# Editing a nanobody against DNA polymerase III subunit chi

The target is DNA polymerase III subunit chi from Oceanospirillaceae.

Target sequence: MARCDFYVLPSSDVEARIHFLYKLLEKIVSLGHKVYIRAASEQQAKLLDNRIWDYQDQAFLPHSLVAEGLESPIEIGYGDAQPTHKDIFLNFDLEIPDQALSFNRIIEIVVQEQNILEATRCNFRHYKKAGYDIHMNDMRKKN

Starting nanobody, numbered sequentially along the chain: QVQLQESGGGLVQAGGSLRLSCAASGNISSIIWMGWYRQAPGKEREFVAAITVVGVTDYADSVKGRFTISRDNAKNTVYLQMNSLKPEDTAVYYCASNFELYWGQGTQVTVSS

Folding the sequences together gives this model.
Amino acid sequence: MARCDFYVLPSSDVEARIHFLYKLLEKIVSLGHKVYIRAASEQQAKLLDNRIWDYQDQAFLPHSLVAEGLESPIEIGYGDAQPTHKDIFLNFDLEIPDQALSFNRIIEIVVQEQNILEATRCNFRHYKKAGYDIHMNDMRKKN
Amino acid sequence: QVQLQESGGGLVQAGGSLRLSCAASGNISSIIWMGWYRQAPGKEREFVAAITVVGVTDYADSVKGRFTISRDNAKNTVYLQMNSLKPEDTAVYYCASNFELYWGQGTQVTVSS
């Protein structure tokens, strides 16, 4: 059964999503999985690309933008980007494209910010209707 | 598993007030979000209001300024204070937790003109 994980952080700071992303990417790569990070825009995709690059002093995180045409365990895209796999879809957009519902696993990183919470509520309904096995991960004890 | 029990529904005159309660039991330490939805006859269930475990609130536009959601952490209970009620607020009100993961059975609110 396809799986959806919501990682719910106690922080209202949107930067906390990026810091938690690093931890998820380390685990995903160490387990031999591939992830497609869906950005809301070209600007956000480039930001994430640069932030993951800067984090590599602390961990090996091979990554690429989908537009570059290189296959890597961490792919970042936006708009009409077509990732090379359907393993893990990690959402950084407020809305999800239909392509997300073809992935084996979806990950949402949620902070206590009203726009993200509203979008998360709507996306939850889509995943539930699509038959995903939904897991709520309370991160209050890990922050 | 989380169980949700609504209470406080009833019949009220237009312009009146009503307070709904939703008591949570079971695995309450896993609750990060509680909210209210409503379903009027012949309509789809719609979002009304929500509050997170850290106190962030959200409201549907149709109820802003009239409805207030609050939480009593000691009682694991969420309240919906409904003021300036209109006949259009007539519906079955459902409590939900962790977005739409768990549902209560609903409580009827009827606003007469």

All structures and binding effects here are computed, and would need experiments to confirm them.

## Round 1: F99L

F99L is predicted to leave the binder about as able to bind the target. In CDR3, Phe99 lies against target Thr120, Arg121, Phe124 and Met136. Leucine keeps all but Thr120, while binder Asp58 gains a salt bridge to target Arg121. A somewhat smaller hydrophobic side chain seems adequate here. The starting design remains the running best.

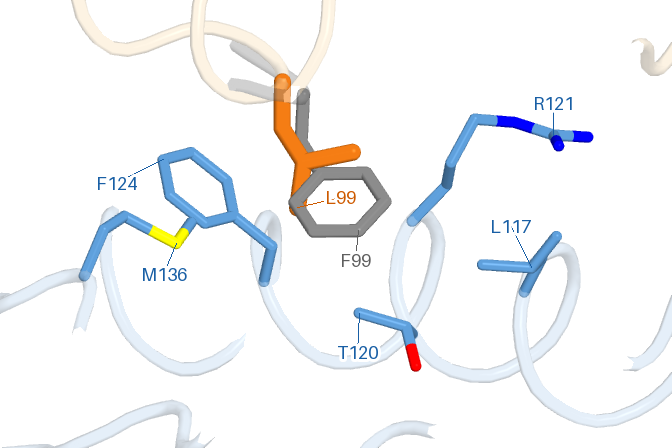
F99L near target Thr120, Arg121, Phe124 and Met136, with the old side chain gray, the new one orange and target residues blue. These views use one predicted model apiece and draw its polar contacts as dashes; the description keeps to bonds found in a majority of the models.

## Round 2: V56D

V56D greatly weakens predicted binding. Val56 in CDR2 rests on target Gln112 and Leu117, whereas the aspartate variant cannot be placed reliably. Burying a charge against leucine probably costs hydration with little in return.

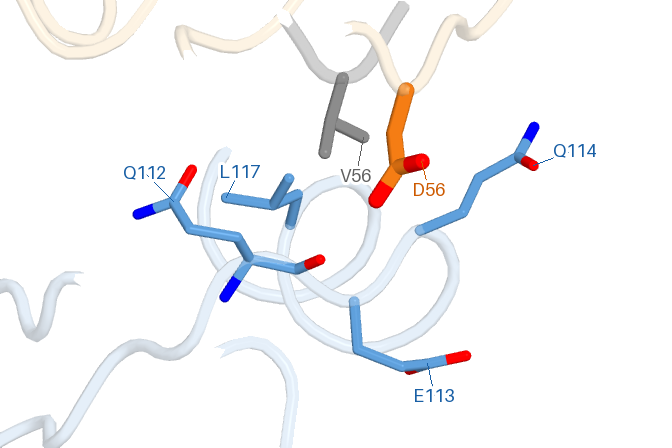
V56D with target Gln112, Glu113, Gln114 and Leu117.

## Round 3: I32F

The computed verdict on I32F is a gain. This CDR1 residue keeps target Val8 and Met136 and exchanges Asp138 for Arg140. Binder Ser29 gains a hydrogen bond to target Lys141, and binder Ser30 a backbone hydrogen bond to Arg140, although some CDR2 packing is lost. The broad ring may cover the hydrophobic patch while settling the loop against the arginine. I32F is carried forward.

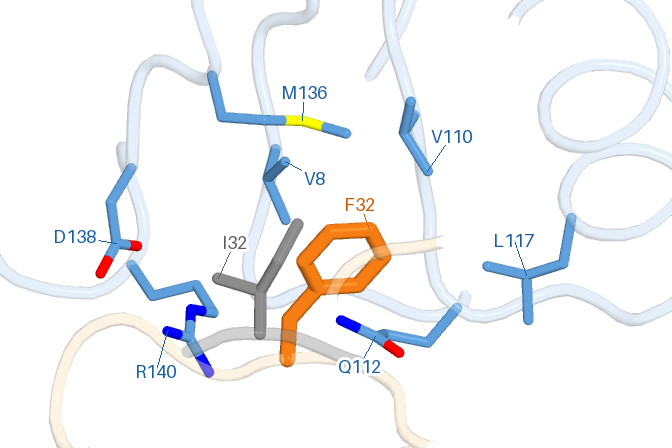
I32F with target Val8, Met136, Asp138 and Arg140.

## Round 4: F32Y

Variant F32Y, predicted outcome: likely a looser binder than the running best. Tyrosine touches the same target residues as phenylalanine, but the hydrogen bonds from binder Ser30 and Asp58 to target Arg140 and Gln114, respectively, disappear. Accommodating the hydroxyl may shift the binder. Phe32 stays.

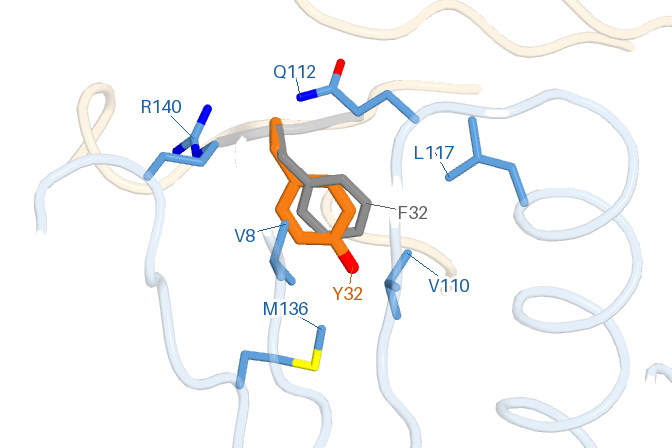
F32Y with target Val8, Met136 and Arg140.

## Round 5: E100L

Next to the running best, E100L is expected to bind far worse. Glu100 in CDR3 packs against target Phe124 and Arg125, with a salt bridge to Arg125 and a backbone hydrogen bond to Lys128. Leucine yields no dependable complex, plausibly because it cannot pair with the positive charge on this helix.

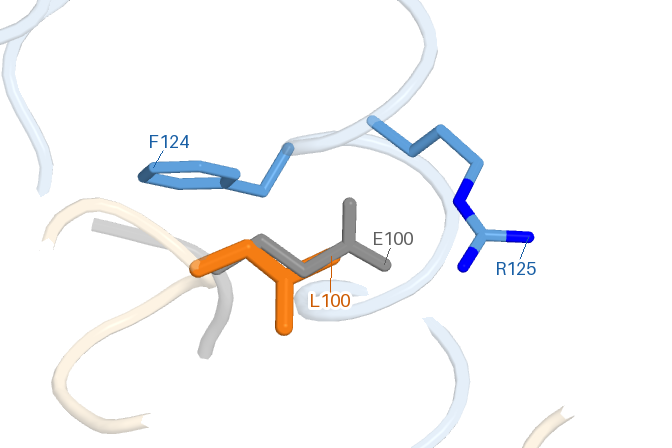
E100L laid onto the earlier design's pose, with target Phe124 and Arg125.

## Round 6: F99S

F99S is predicted to leave the binder much less able to bind. In the running best, Phe99 contacts target Phe6, Leu117, Thr120, Arg121, Phe124 and Met136. With serine, the binder's position becomes uncertain. Given the earlier tolerance of leucine, serine is probably too small and polar for this largely hydrophobic pocket.

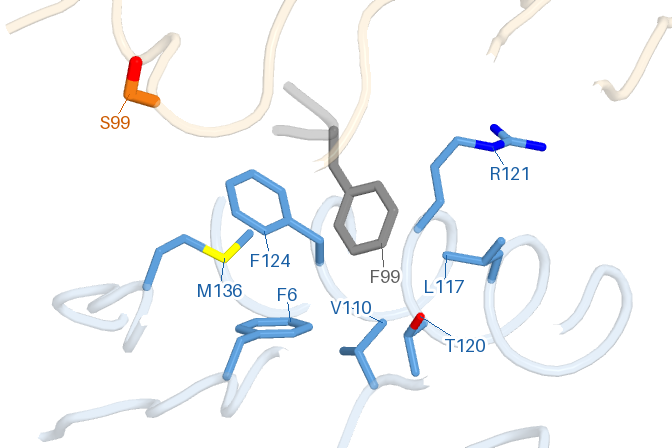
F99S laid onto the earlier design's pose, with target Phe6, Leu117, Phe124 and Met136.

## Round 7: I31A

I31A sharply weakens modelled binding. Ile31 in CDR1 makes a backbone hydrogen bond to target Arg140, which alanine only grazes. Binder Phe32 also loses Arg140, and binder Phe99 loses target Leu117, despite new polar contacts at target Arg121. Isoleucine may help indirectly, by holding the loop in shape.

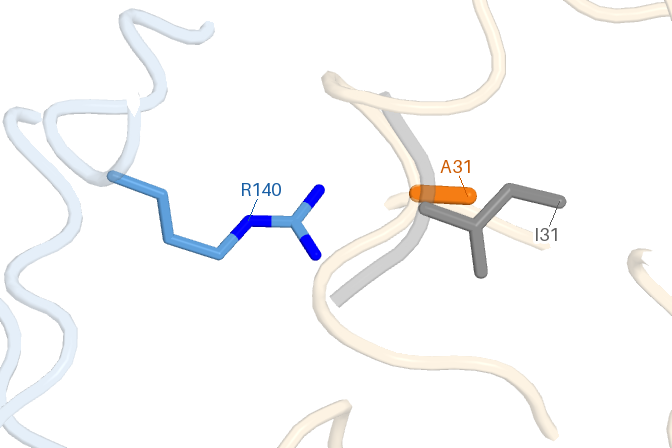
I31A with target Arg140.

## Round 8: S29N

For S29N, the computed verdict is neutral. Ser29 in CDR1 hydrogen-bonds to target Arg140 and Lys141. Asparagine retains only the backbone bond to Arg140, suggesting that the Lys141 contacts contribute little. Ser29 stays.

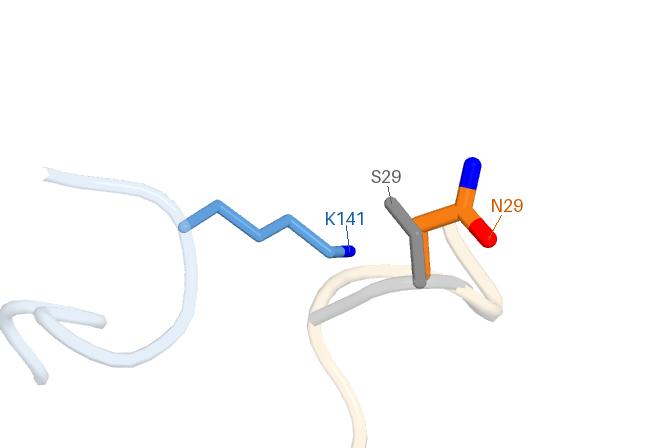
S29N with target Lys141.

## Round 9: L101Y

Variant L101Y, predicted outcome: likely on par with the running best. Leu101 in CDR3 touches target Phe124, and tyrosine also reaches Ile134 and Met136. The wider hydrophobic contact brings no evident benefit, and the edit is not kept.

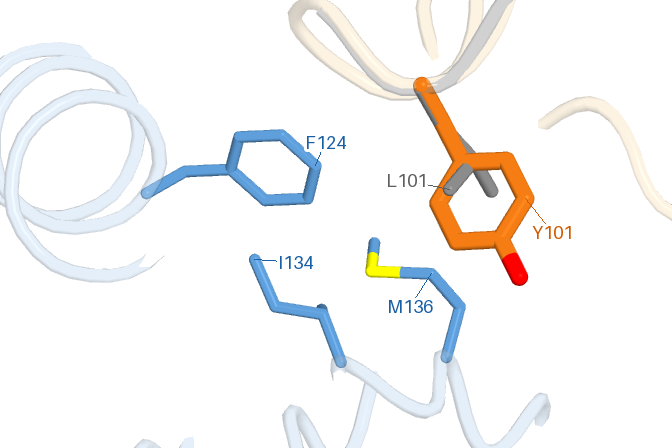
L101Y with target Phe124, Ile134 and Met136.

## Round 10: N98V

Compared with the running best, N98V is predicted to bind far worse. Asn98 in CDR3 only brushes target Phe124 and Met136, yet valine leaves no convincing arrangement of the complex. The contacts do not explain this; a beta-branched residue might distort the loop that presents binder Phe99 and Glu100.

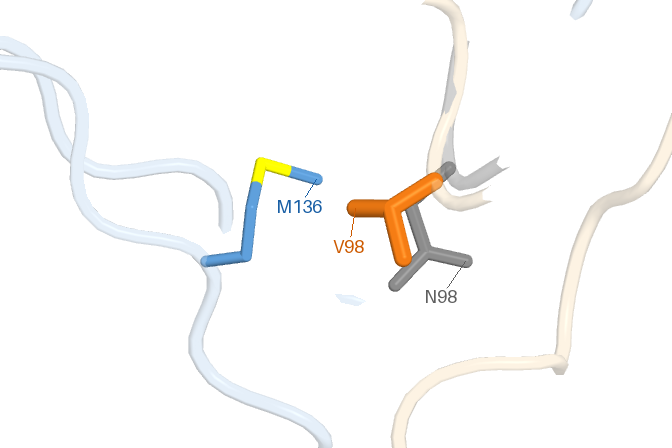
N98V with target Met136.

## Round 11: V53T

V53T is expected to leave the binder better able to bind. Val53 in CDR2 scarcely reaches target Arg140, whereas threonine hydrogen-bonds to it. Swapping a methyl for a hydroxyl preserves the branched shape and probably suits the charged neighbour better. Binder framework residue Arg45 also gains a backbone hydrogen bond to target Arg125. V53T joins I32F in the running best.

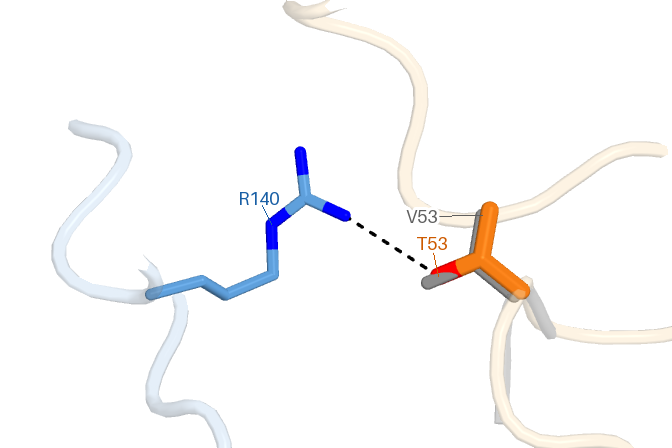
V53T with target Arg140.

## Round 12: F32L

F32L greatly weakens predicted binding. Leucine keeps target Val8 and Arg140 but exchanges Met136 for Asp138. Binder Phe99 also loses target Val110 and Leu117, and binder Arg45 loses its bond to target Arg125. Hydrophobicity alone seems insufficient: the flat ring may help seat the neighbouring CDR3.

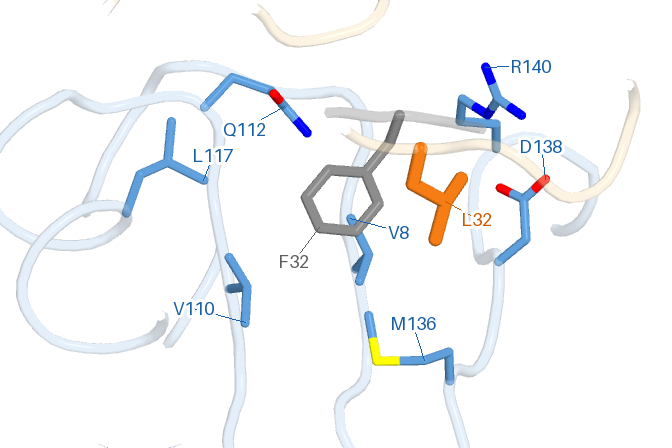
F32L with target Val8, Met136, Asp138 and Arg140.

## Round 13: N98V

N98V, now on the I32F/V53T design, receives a computed verdict of a large loss. Binder Asn98 again has only marginal contact with target Phe124 and Met136, and the variant again lacks a reliable placement. A role in loop shape remains plausible but unproven.

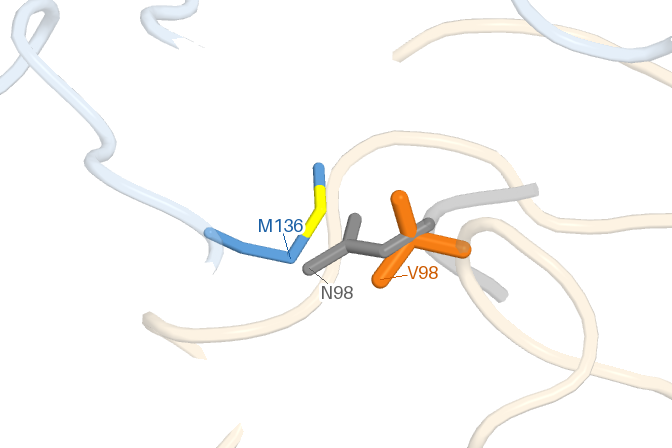
N98V with target Met136.

## Round 14: L101Q

Variant L101Q, predicted outcome: likely level with the running best. Binder Leu101 now touches target Phe124 and Met136, and glutamine keeps only Met136. Tolerance of both tyrosine and glutamine suggests a partly exposed position at the rim. Leu101 stays.

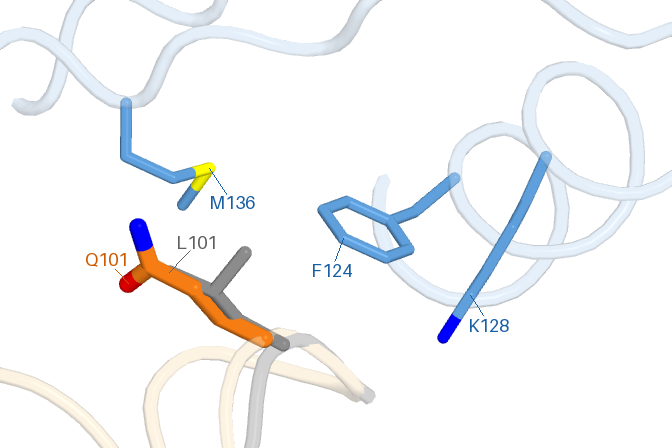
L101Q with target Phe124, Lys128 and Met136.

## Round 15: E100Y

Next to the running best, E100Y is expected to bind far worse. The edit removes the carboxylate that pairs with target Arg125, and no trustworthy pose emerges. With leucine and tyrosine both faring badly, the negative charge is the likely missing feature, though shape may also matter.

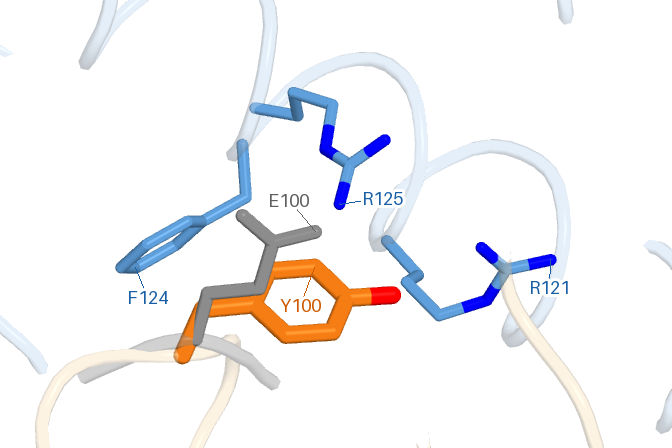
E100Y laid onto the earlier design's pose, with target Arg121, Phe124 and Arg125.

## Round 16: S30K

S30K is predicted to leave the binder about equally able to bind. Serine and lysine at this CDR1 position both make a backbone hydrogen bond to target Arg140, which may be why added length and charge matter little. Ser30 stays.

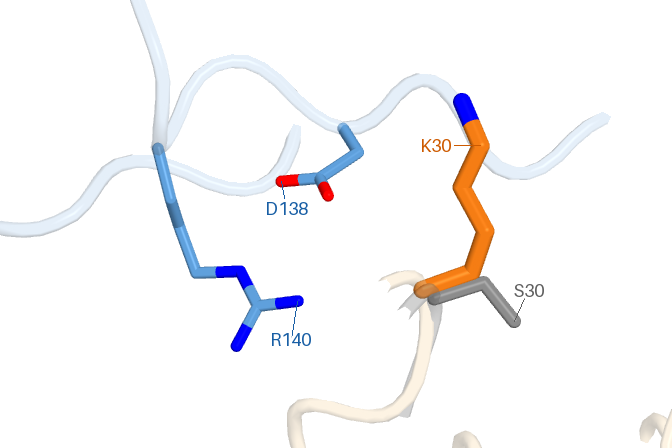
S30K with target Asp138 and Arg140.

## Round 17: S30A

S30A leaves modelled binding essentially unchanged. Alanine loses the backbone hydrogen bond and only skims target Asp138 and Arg140, so that bond appears dispensable on its own. The edit is not kept.

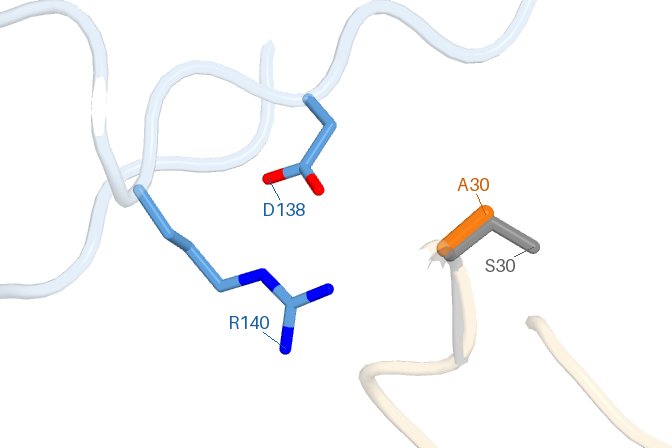
S30A with target Asp138 and Arg140.

## Final design: I32F/V53T

The overall best design carries I32F/V53T. It has a confidently modelled interface and is predicted to bind far better than the starting nanobody.

Final sequence: QVQLQESGGGLVQAGGSLRLSCAASGNISSIFWMGWYRQAPGKEREFVAAITTVGVTDYADSVKGRFTISRDNAKNTVYLQMNSLKPEDTAVYYCASNFELYWGQGTQVTVSS

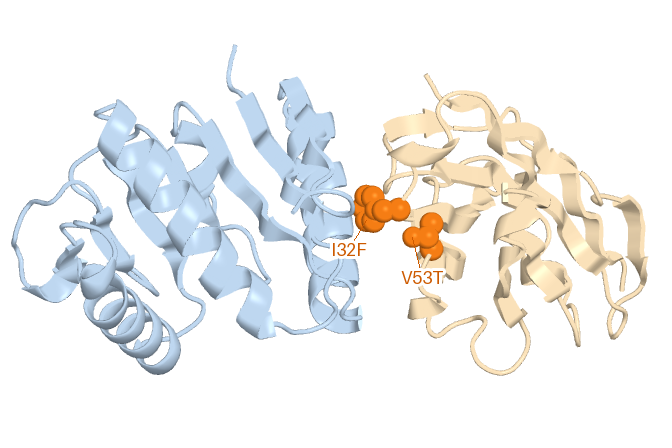
The whole final complex, with the target pale blue, the binder pale orange and the side chains changed by I32F/V53T as orange spheres.

## What this target wants from a binder

The predictions favor a hydrophobic centre flanked by polar partners for the target's arginines. Binder position 32 does best with phenylalanine against target Val8, Met136 and Arg140, ahead of isoleucine, leucine or tyrosine. Position 99 needs a sizeable hydrophobic side chain, phenylalanine or leucine, against target Phe124 and Met136. Around them, the models favor binder Glu100 for its salt bridge to target Arg125, and binder Thr53 for its hydrogen bond to target Arg140.

They also favor keeping binder Val56 against target Leu117, and retaining binder Ile31 and Asn98, which may support loop shape. Binder positions 29, 30 and 101 accept the replacements tried without improving. The edits predicted to be most damaging are aspartate at 56, serine at 99, leucine at 32, alanine at 31, valine at 98, and uncharged leucine or tyrosine at 100.